Q: What surface of the target does this minibinder cover?

A: A mostly helical, largely hydrophobic face of trafficking protein particle complex subunit 6B from Eucestoda, bordered by loops and polar side chains. Every structure and binding effect described here is computed rather than measured.

Q: The target sequence is: MAMHLIENMGCRIGQRSIERLTKNSPRFTSEIEIVKFICRGYWSHLFQKDINTLKTNNADVYVLIDTDFPYLARIEPSQLYNPNVEMILAFACGLLRGGLSSLGVSCIVNAEIPRIPTCNFAVCC

The 63-residue starting binder is: MSKEKALKVAEVLVEGYKKEKFKGMSKEELRKYVNEKTGYKFKPNDYMINALIAMILIGIRLL

Predicted structure:
């Protein structure tokens, strides 16, 4: 399926991008520190803004909320299920999965749009 | 966009990425590349294809 192809490309790009970003950085000491870096350092590196809110169930699930995701800004609500929107989300999920994977966090990432232009990324470790 | 159209676009993008075709390309050049390889006619103001292309190019530029 197209979404899997795009997500895997995002994953490879994300892996290489975070490896370059962090090659001279100290090691992270915990999973939450890695996720916090994803929310700020990595997201800023990619999109020139931070994740707005990080939520967790204090176990293996994190929700990264971007309340103004730049690539959703002009999408009409009637377009939410358009395959092109799905590809945008799939690529972003790939970038997250690849970045997390390179820092030692194996995860599944899913995205939803509760309202345009907000994107919620559910990270399940 | 139809699911068939989305699959063809995805295949072209993945193949081009693997062959390192996109380094140094502008958004306009990548859109034209997609049109050439798929046979589709995505216009310069097609926000949805432009958003996907922009994300990919940002990721590549950071490599």
């Amino acid at each position: 399926m197209a979404m899997h192809l795009i997500e895997n490309m995002g994953c490879r790009i994300g892996q290489r991008s975070i490896e370059r970003l962090t090659k001279n950085s100290p090691r992270f000491t915990s999973e939450i520190e890695i996720v916090k870096f994803i929310c700020r350092g990595y997201w800023s590196h990619l999109f020139q803004k931070d994740i707005n809110t990080l939520k967790t169930n204090n176990a293996d699930v994190y929700v990264l909320i971007d309340t103004d995701f730049p690539y959703l800004a002009r999408i009409e609500p009637s377009q939410l299920y358009n395959p092109n929107v799905e590809m945008i989300l799939a690529f972003a999920c790939g970038l997250l999965r690849g970045g997390l994977s390179s820092l030692g966090v194996s995860c599944i990432v899913n995205a939803e749009i509760p309202r345009i232009p907000t994107c919620n990324f559910a990270v399940c470790c | 966009m139809s699911k068939e159209k989305a699959l063809k676009v995805a295949e072209v993008l993945v193949e081009g990425y693997k062959k390192e075709k996109f380094k140094g390309m502008s958004k306009e050049e990548l859109r034209k590349y997609v049109n050439e390889k798929t046979g589709y006619k995505f216009k310069p103001n097609d926000y949805m294809i432009n958003a996907l292309i922009a994300m990919i190019l940002i990721g590549i530029r950071l490599l």

How do they meet?

A: The binder's first helix lies along target residues from Met1 to Ile13 and also reaches target Met87. Its third helix meets target Tyr71, Ile75, Ile88 and Phe91, and its tail ends beside target Arg16 and Arg20. Each variant is compared with the working design, the best one up to that point.

Q: What does L63I do?

A: It is predicted to boost binding and joins the working design. The binder's terminal leucine rests against target Arg16 and Ser17, with a backbone hydrogen bond to Arg20. Isoleucine keeps the first two contacts but loses that bond, so the contacts don't explain the gain.

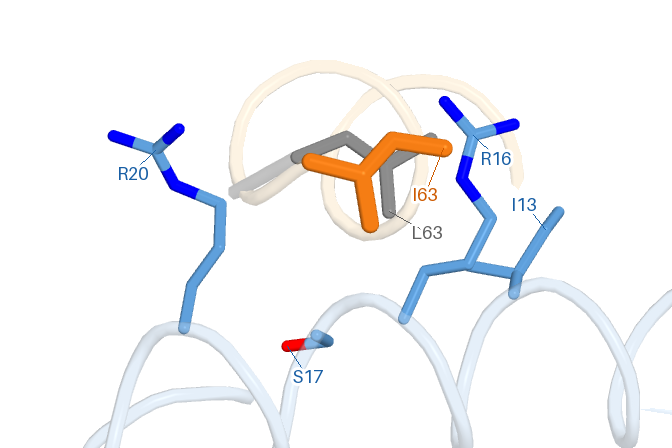
L63I is shown with the old side chain in gray, the new one in orange, and target Ile13, Arg16, Ser17 and Arg20 in blue. Only one of the repeated predictions is pictured each time, with dashes for its possible hydrogen bonds; the text goes by what most predictions agree on, which may be fewer bonds.

Q: And A51L+A54K, in the third helix?

A: The pair is predicted to diminish binding sharply and is dropped. Binder Ala51 sits against target Tyr71, which Ala54 only grazes, and the variant cannot be placed reliably on the target. Larger side chains may crowd that tyrosine, though neither mutation can be blamed separately.

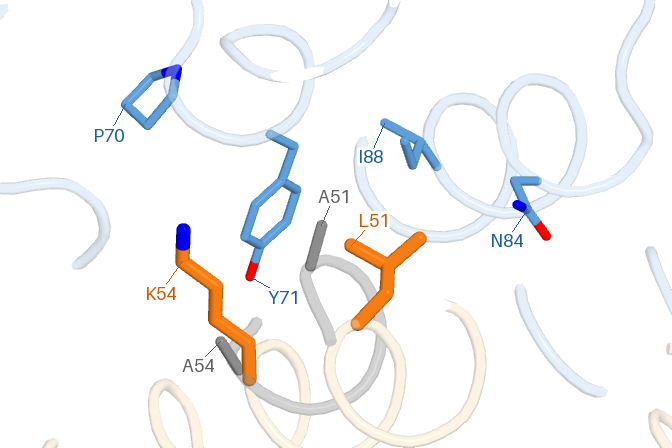
A51L+A54K is shown with target Pro70, Tyr71, Asn84 and Ile88.

Q: How does M48L fare?

A: A boost in binding is predicted, so it is kept. Like methionine, leucine nestles among target Ile75, Gln79, Asn82, Asn84 and Val85, although a backbone hydrogen bond to Asn84 disappears. Elsewhere, binder Ala6 reaches target Pro83, binder Tyr47 bonds to the backbone of target Ala73, and binder Met55 meets target Phe69. The less flexible leucine may seat the helix better.

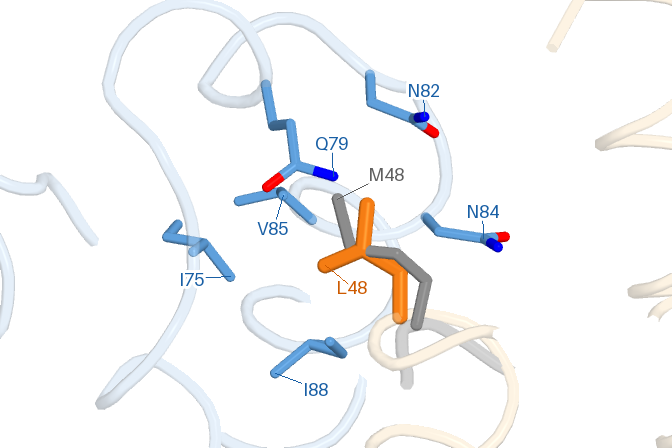
M48L is shown among target Ile75, Gln79, Asn82, Asn84 and Val85.

Q: What about G59A?

A: This variant is predicted to diminish binding greatly and is set aside. Binder Gly59, in the third helix, only brushes target Ile13, and with alanine no dependable bound arrangement emerges. That faint contact doesn't explain why one added methyl group costs so much here.

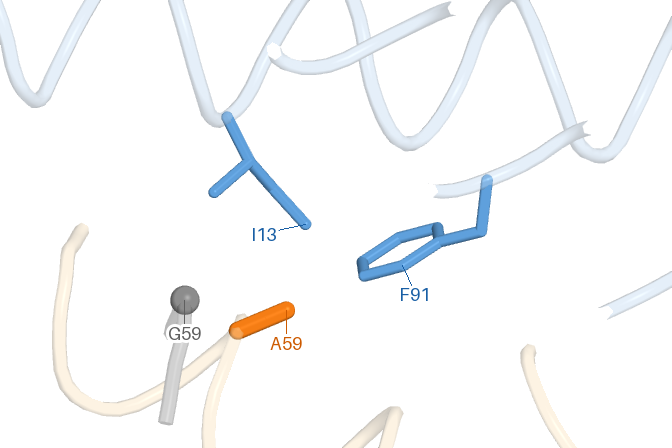
G59A appears beside target Ile13 and Phe91.

Q: What happens with I56M+I60K?

A: Predicted binding is severely diminished, and both isoleucines stay. In the third helix, binder Ile56 lies against target Met9 and Phe91, while binder Ile60 skims target Ile13. The variant has no trustworthy placement. Losing a branched shape or bringing charge to this greasy patch could each be responsible.

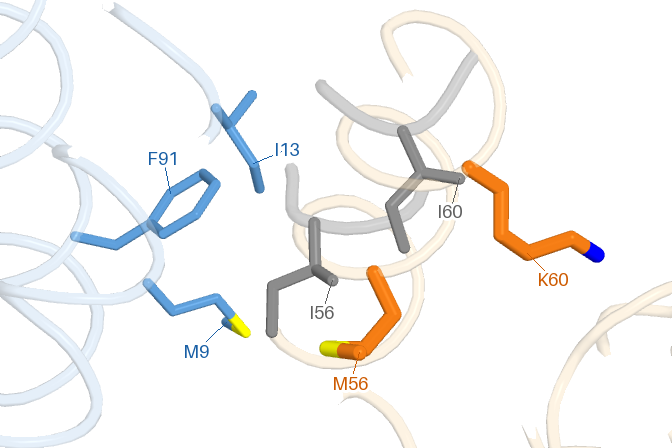
I56M+I60K is drawn with target Met9, Ile13 and Phe91.

Q: And K3R+G59A?

A: Together they are predicted to boost binding, and both are carried forward. In the first helix, binder Lys3 has no lasting partner, whereas arginine forms a salt bridge with target Glu86. Binder Ala59 now touches target Phe91, while binder Tyr47 loses its hydrogen bond to the backbone of target Pro70. Since G59A alone fares badly in the same background, arginine appears to make the difference, perhaps by anchoring the binder. Whether alanine adds anything remains open.

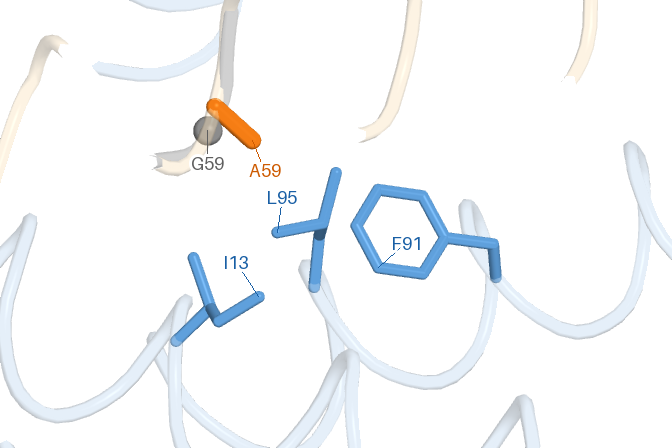
G59A is shown near target Ile13, Phe91 and Leu95.

Q: What comes of L52K?

A: It is predicted to diminish binding drastically, so leucine remains. Binder Leu52, in the third helix, presses against target Met87 and Ile88, and lysine yields no convincing complex. The likely cost is burying a charge between hydrophobic side chains that cannot replace its surrounding water.

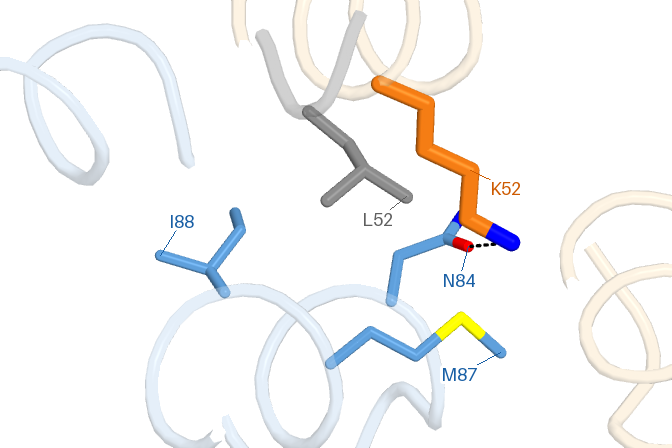
L52K appears with target Asn84, Met87 and Ile88.

Q: How about K32D+M55H?

A: This pair is predicted to diminish binding and is not kept. Binder position 32, in the second helix, makes no stable target contact either way. Binder Met55 occupies a pocket of target Phe47, Phe69, Tyr71, Phe91 and Ala92, where histidine trades Phe69 for Ile88. A rigid, polar ring may suit that pocket less well, but this variant cannot separate the mutations.

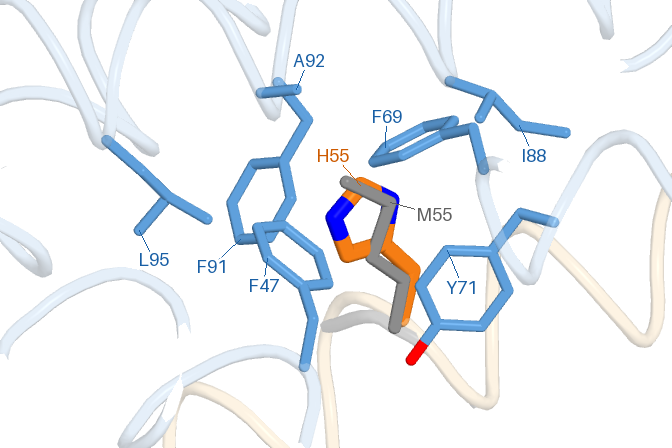
M55H is shown among target Phe47, Phe69, Tyr71, Ile88, Phe91 and Ala92.

Q: What does N45S do?

A: Predicted binding is essentially unchanged, and the working design keeps asparagine. Neither side chain engages the target steadily from this loop before the third helix. Binder Ala51 loses touch with target Tyr71, at no evident cost.

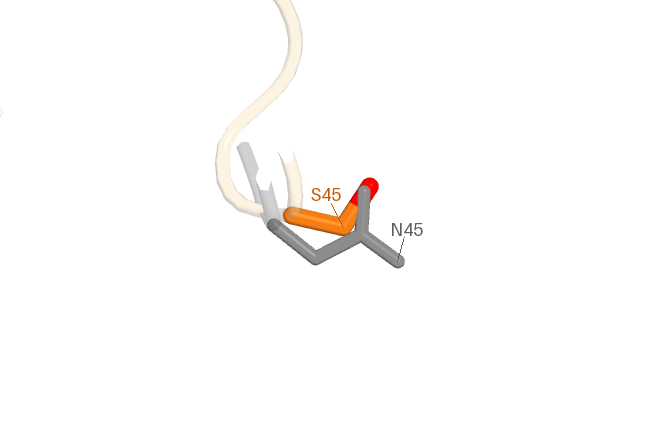
N45S is shown with no target residue near enough to draw.

Q: And Y17F+F22L?

A: These are predicted to diminish binding steeply, and neither is adopted. Binder Tyr17, in the first helix, leans on target Met9 and Ile13, while binder Phe22, in a loop, has no regular target contact. The variant's position on the target is uncertain. The missing hydroxyl might matter, or Phe22 might support the binder's own fold.

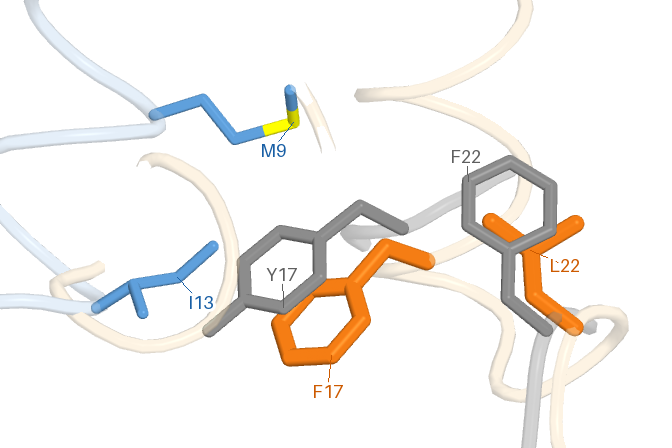
Y17F+F22L is laid onto the earlier design's pose, beside target Met9 and Ile13.

Q: What about N45S+M55H?

A: Diminished binding is the prediction, so the working design stands. Binder Ser45 still has no steady partner, binder His55 again exchanges target Phe69 for Ile88, and binder Val9 loses target Met87. Because N45S alone is neutral, histidine is the probable cause, consistent with an aromatic pocket that prefers flexible, nonpolar methionine.

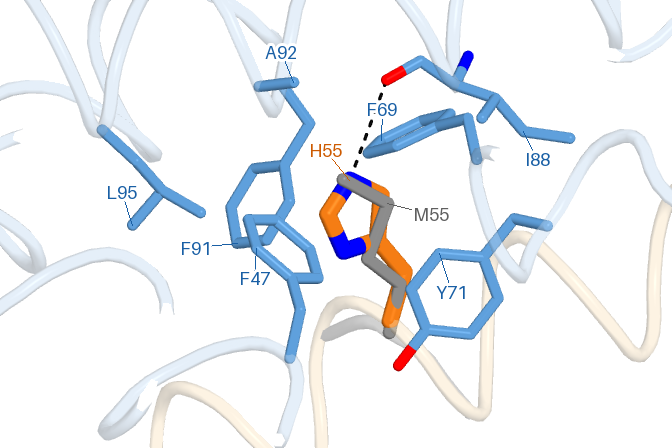
M55H is drawn with target Phe47, Phe69, Tyr71, Ile88, Phe91 and Ala92.

Q: How does P44A turn out?

A: It is predicted to diminish binding markedly and is discarded. Neither residue at this binder loop position holds onto the target, and the loss of contact between binder Met1 and target Pro83 seems too small an explanation. Proline restricts the backbone, so it may help orient the third helix.

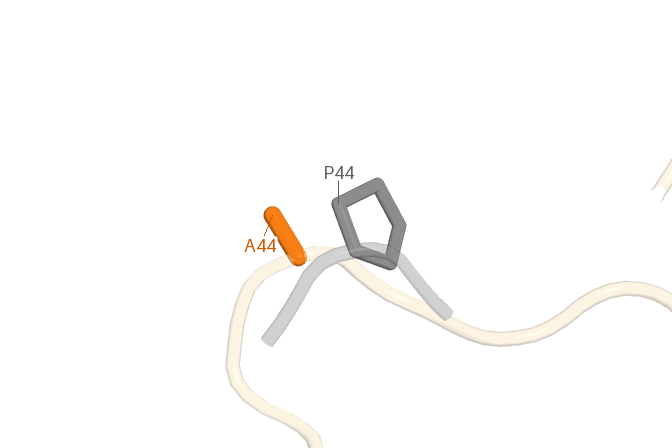
P44A appears with no target residue within drawing range.

Q: And L48D?

A: Binding is predicted to diminish heavily, so binder Leu48 stays in its niche among target Ile75, Gln79, Asn82, Asn84 and Val85. Aspartate gives no reliable docking arrangement. As methionine and leucine both fit, the niche seems to need a nonpolar occupant despite its polar members.

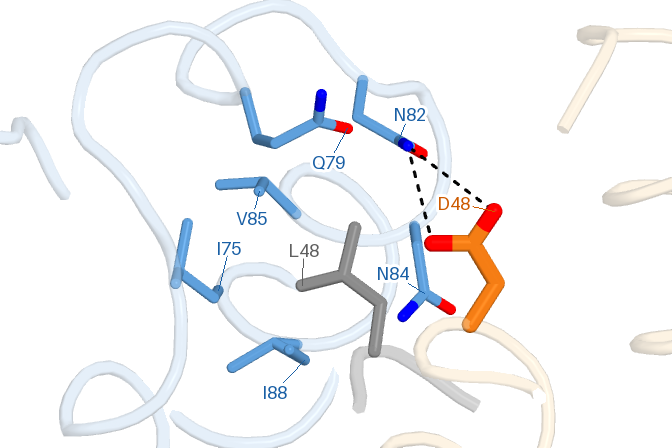
L48D is shown among target Ile75, Gln79, Asn82, Asn84 and Val85.

Q: What is the effect of S2T+I49F?

A: The pair is predicted to boost binding, and both enter the working design. Binder position 2 only grazes target Pro83, before and after. In the third helix, binder Ile49 scarcely meets target Asn84, whereas Phe49 makes a backbone hydrogen bond to it. Binder Met1 and Ala6 shift from target Pro83 to Met87, binder Val9 leaves that methionine, and binder Tyr47 bonds to target Gln79. This suggests a subtle reseating, which cannot be credited to either mutation alone.

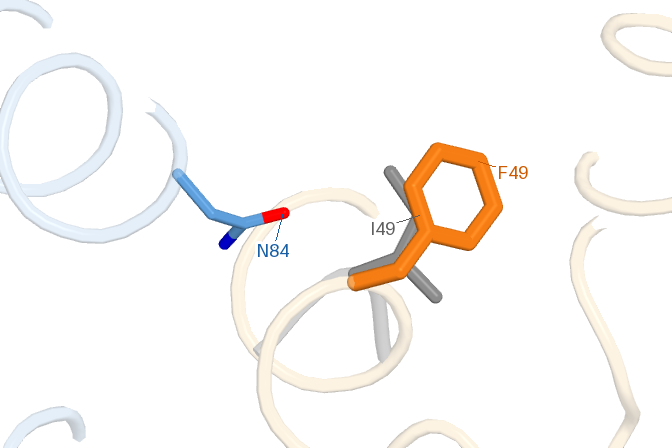
I49F appears beside target Asn84.

Q: What about I58N?

A: It leaves predicted binding about level and is not taken up. Binder Ile58, in the third helix, lightly touches target Tyr71, and asparagine hydrogen-bonds to it. Binder Ile63 gains target Ser17, but binder Leu62 loses its backbone bond to target His45. These changes may cancel out.

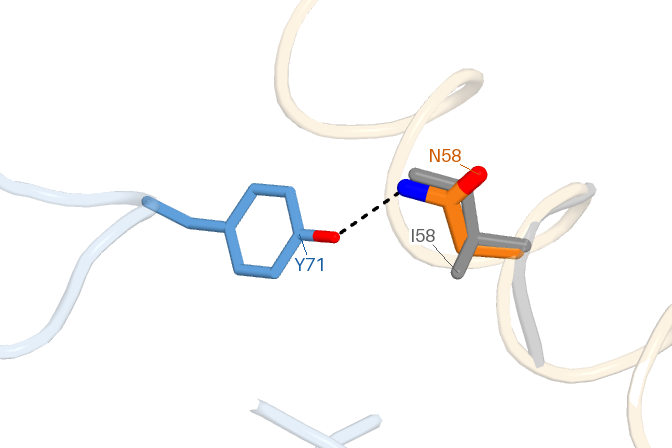
I58N is shown next to target Tyr71.

Q: And V14A?

A: No appreciable change in binding is predicted, and valine is retained. Binder Val14, in the first helix, touches target Leu5 and Met9, while alanine reaches only Leu5. Binder Tyr47 also loses its bond to target Gln79. Neighbors may compensate, as binder Glu11 meets target Leu5 and binder Leu13 meets target Met9.

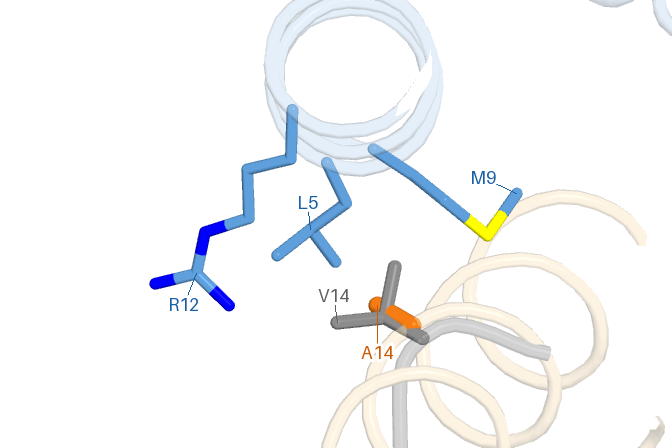
V14A is drawn with target Leu5, Met9 and Arg12.

Q: Which design is best overall?

A: The one carrying S2T+K3R+M48L+I49F+G59A+L63I, which has a confidently modelled interface and is predicted to bind far better than the start. Its sequence is: MTREKALKVAEVLVEGYKKEKFKGMSKEELRKYVNEKTGYKFKPNDYLFNALIAMILIAIRLI

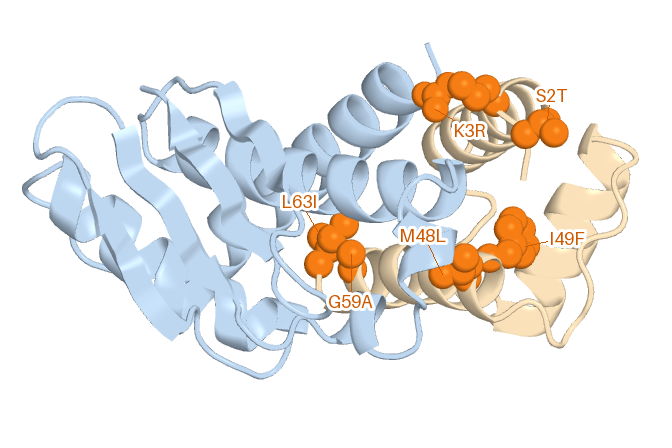
The whole final complex shows the target in pale blue, the binder in pale orange, and side chains that differ from the start as orange spheres.

Q: So what does this target want from a binder?

A: The predictions favor a hydrophobic face on the binder's third helix: Leu48 between target Ile75 and Val85, Leu52 against target Met87 and Ile88, Met55 in the aromatic pocket, and Ile56 against target Met9 and Phe91. Binder Leu7, Ala10, Val14 and Tyr17 cover the target's N-terminal helix, with alanine tolerated at 14.

At the edges, they favor binder Arg3 opposite target Glu86, accompanied by Ala59, along with Ile63 and the pairing of Thr2 with Phe49. They argue against charge at binder positions 48 and 52, histidine at 55, and Ala59 without Arg3. The paired changes at 51 and 54, 56 and 60, and 17 and 22 are also disfavored, though individual blame is unresolved. Binder Pro44 is best preserved, even though it has no steady hold on the target.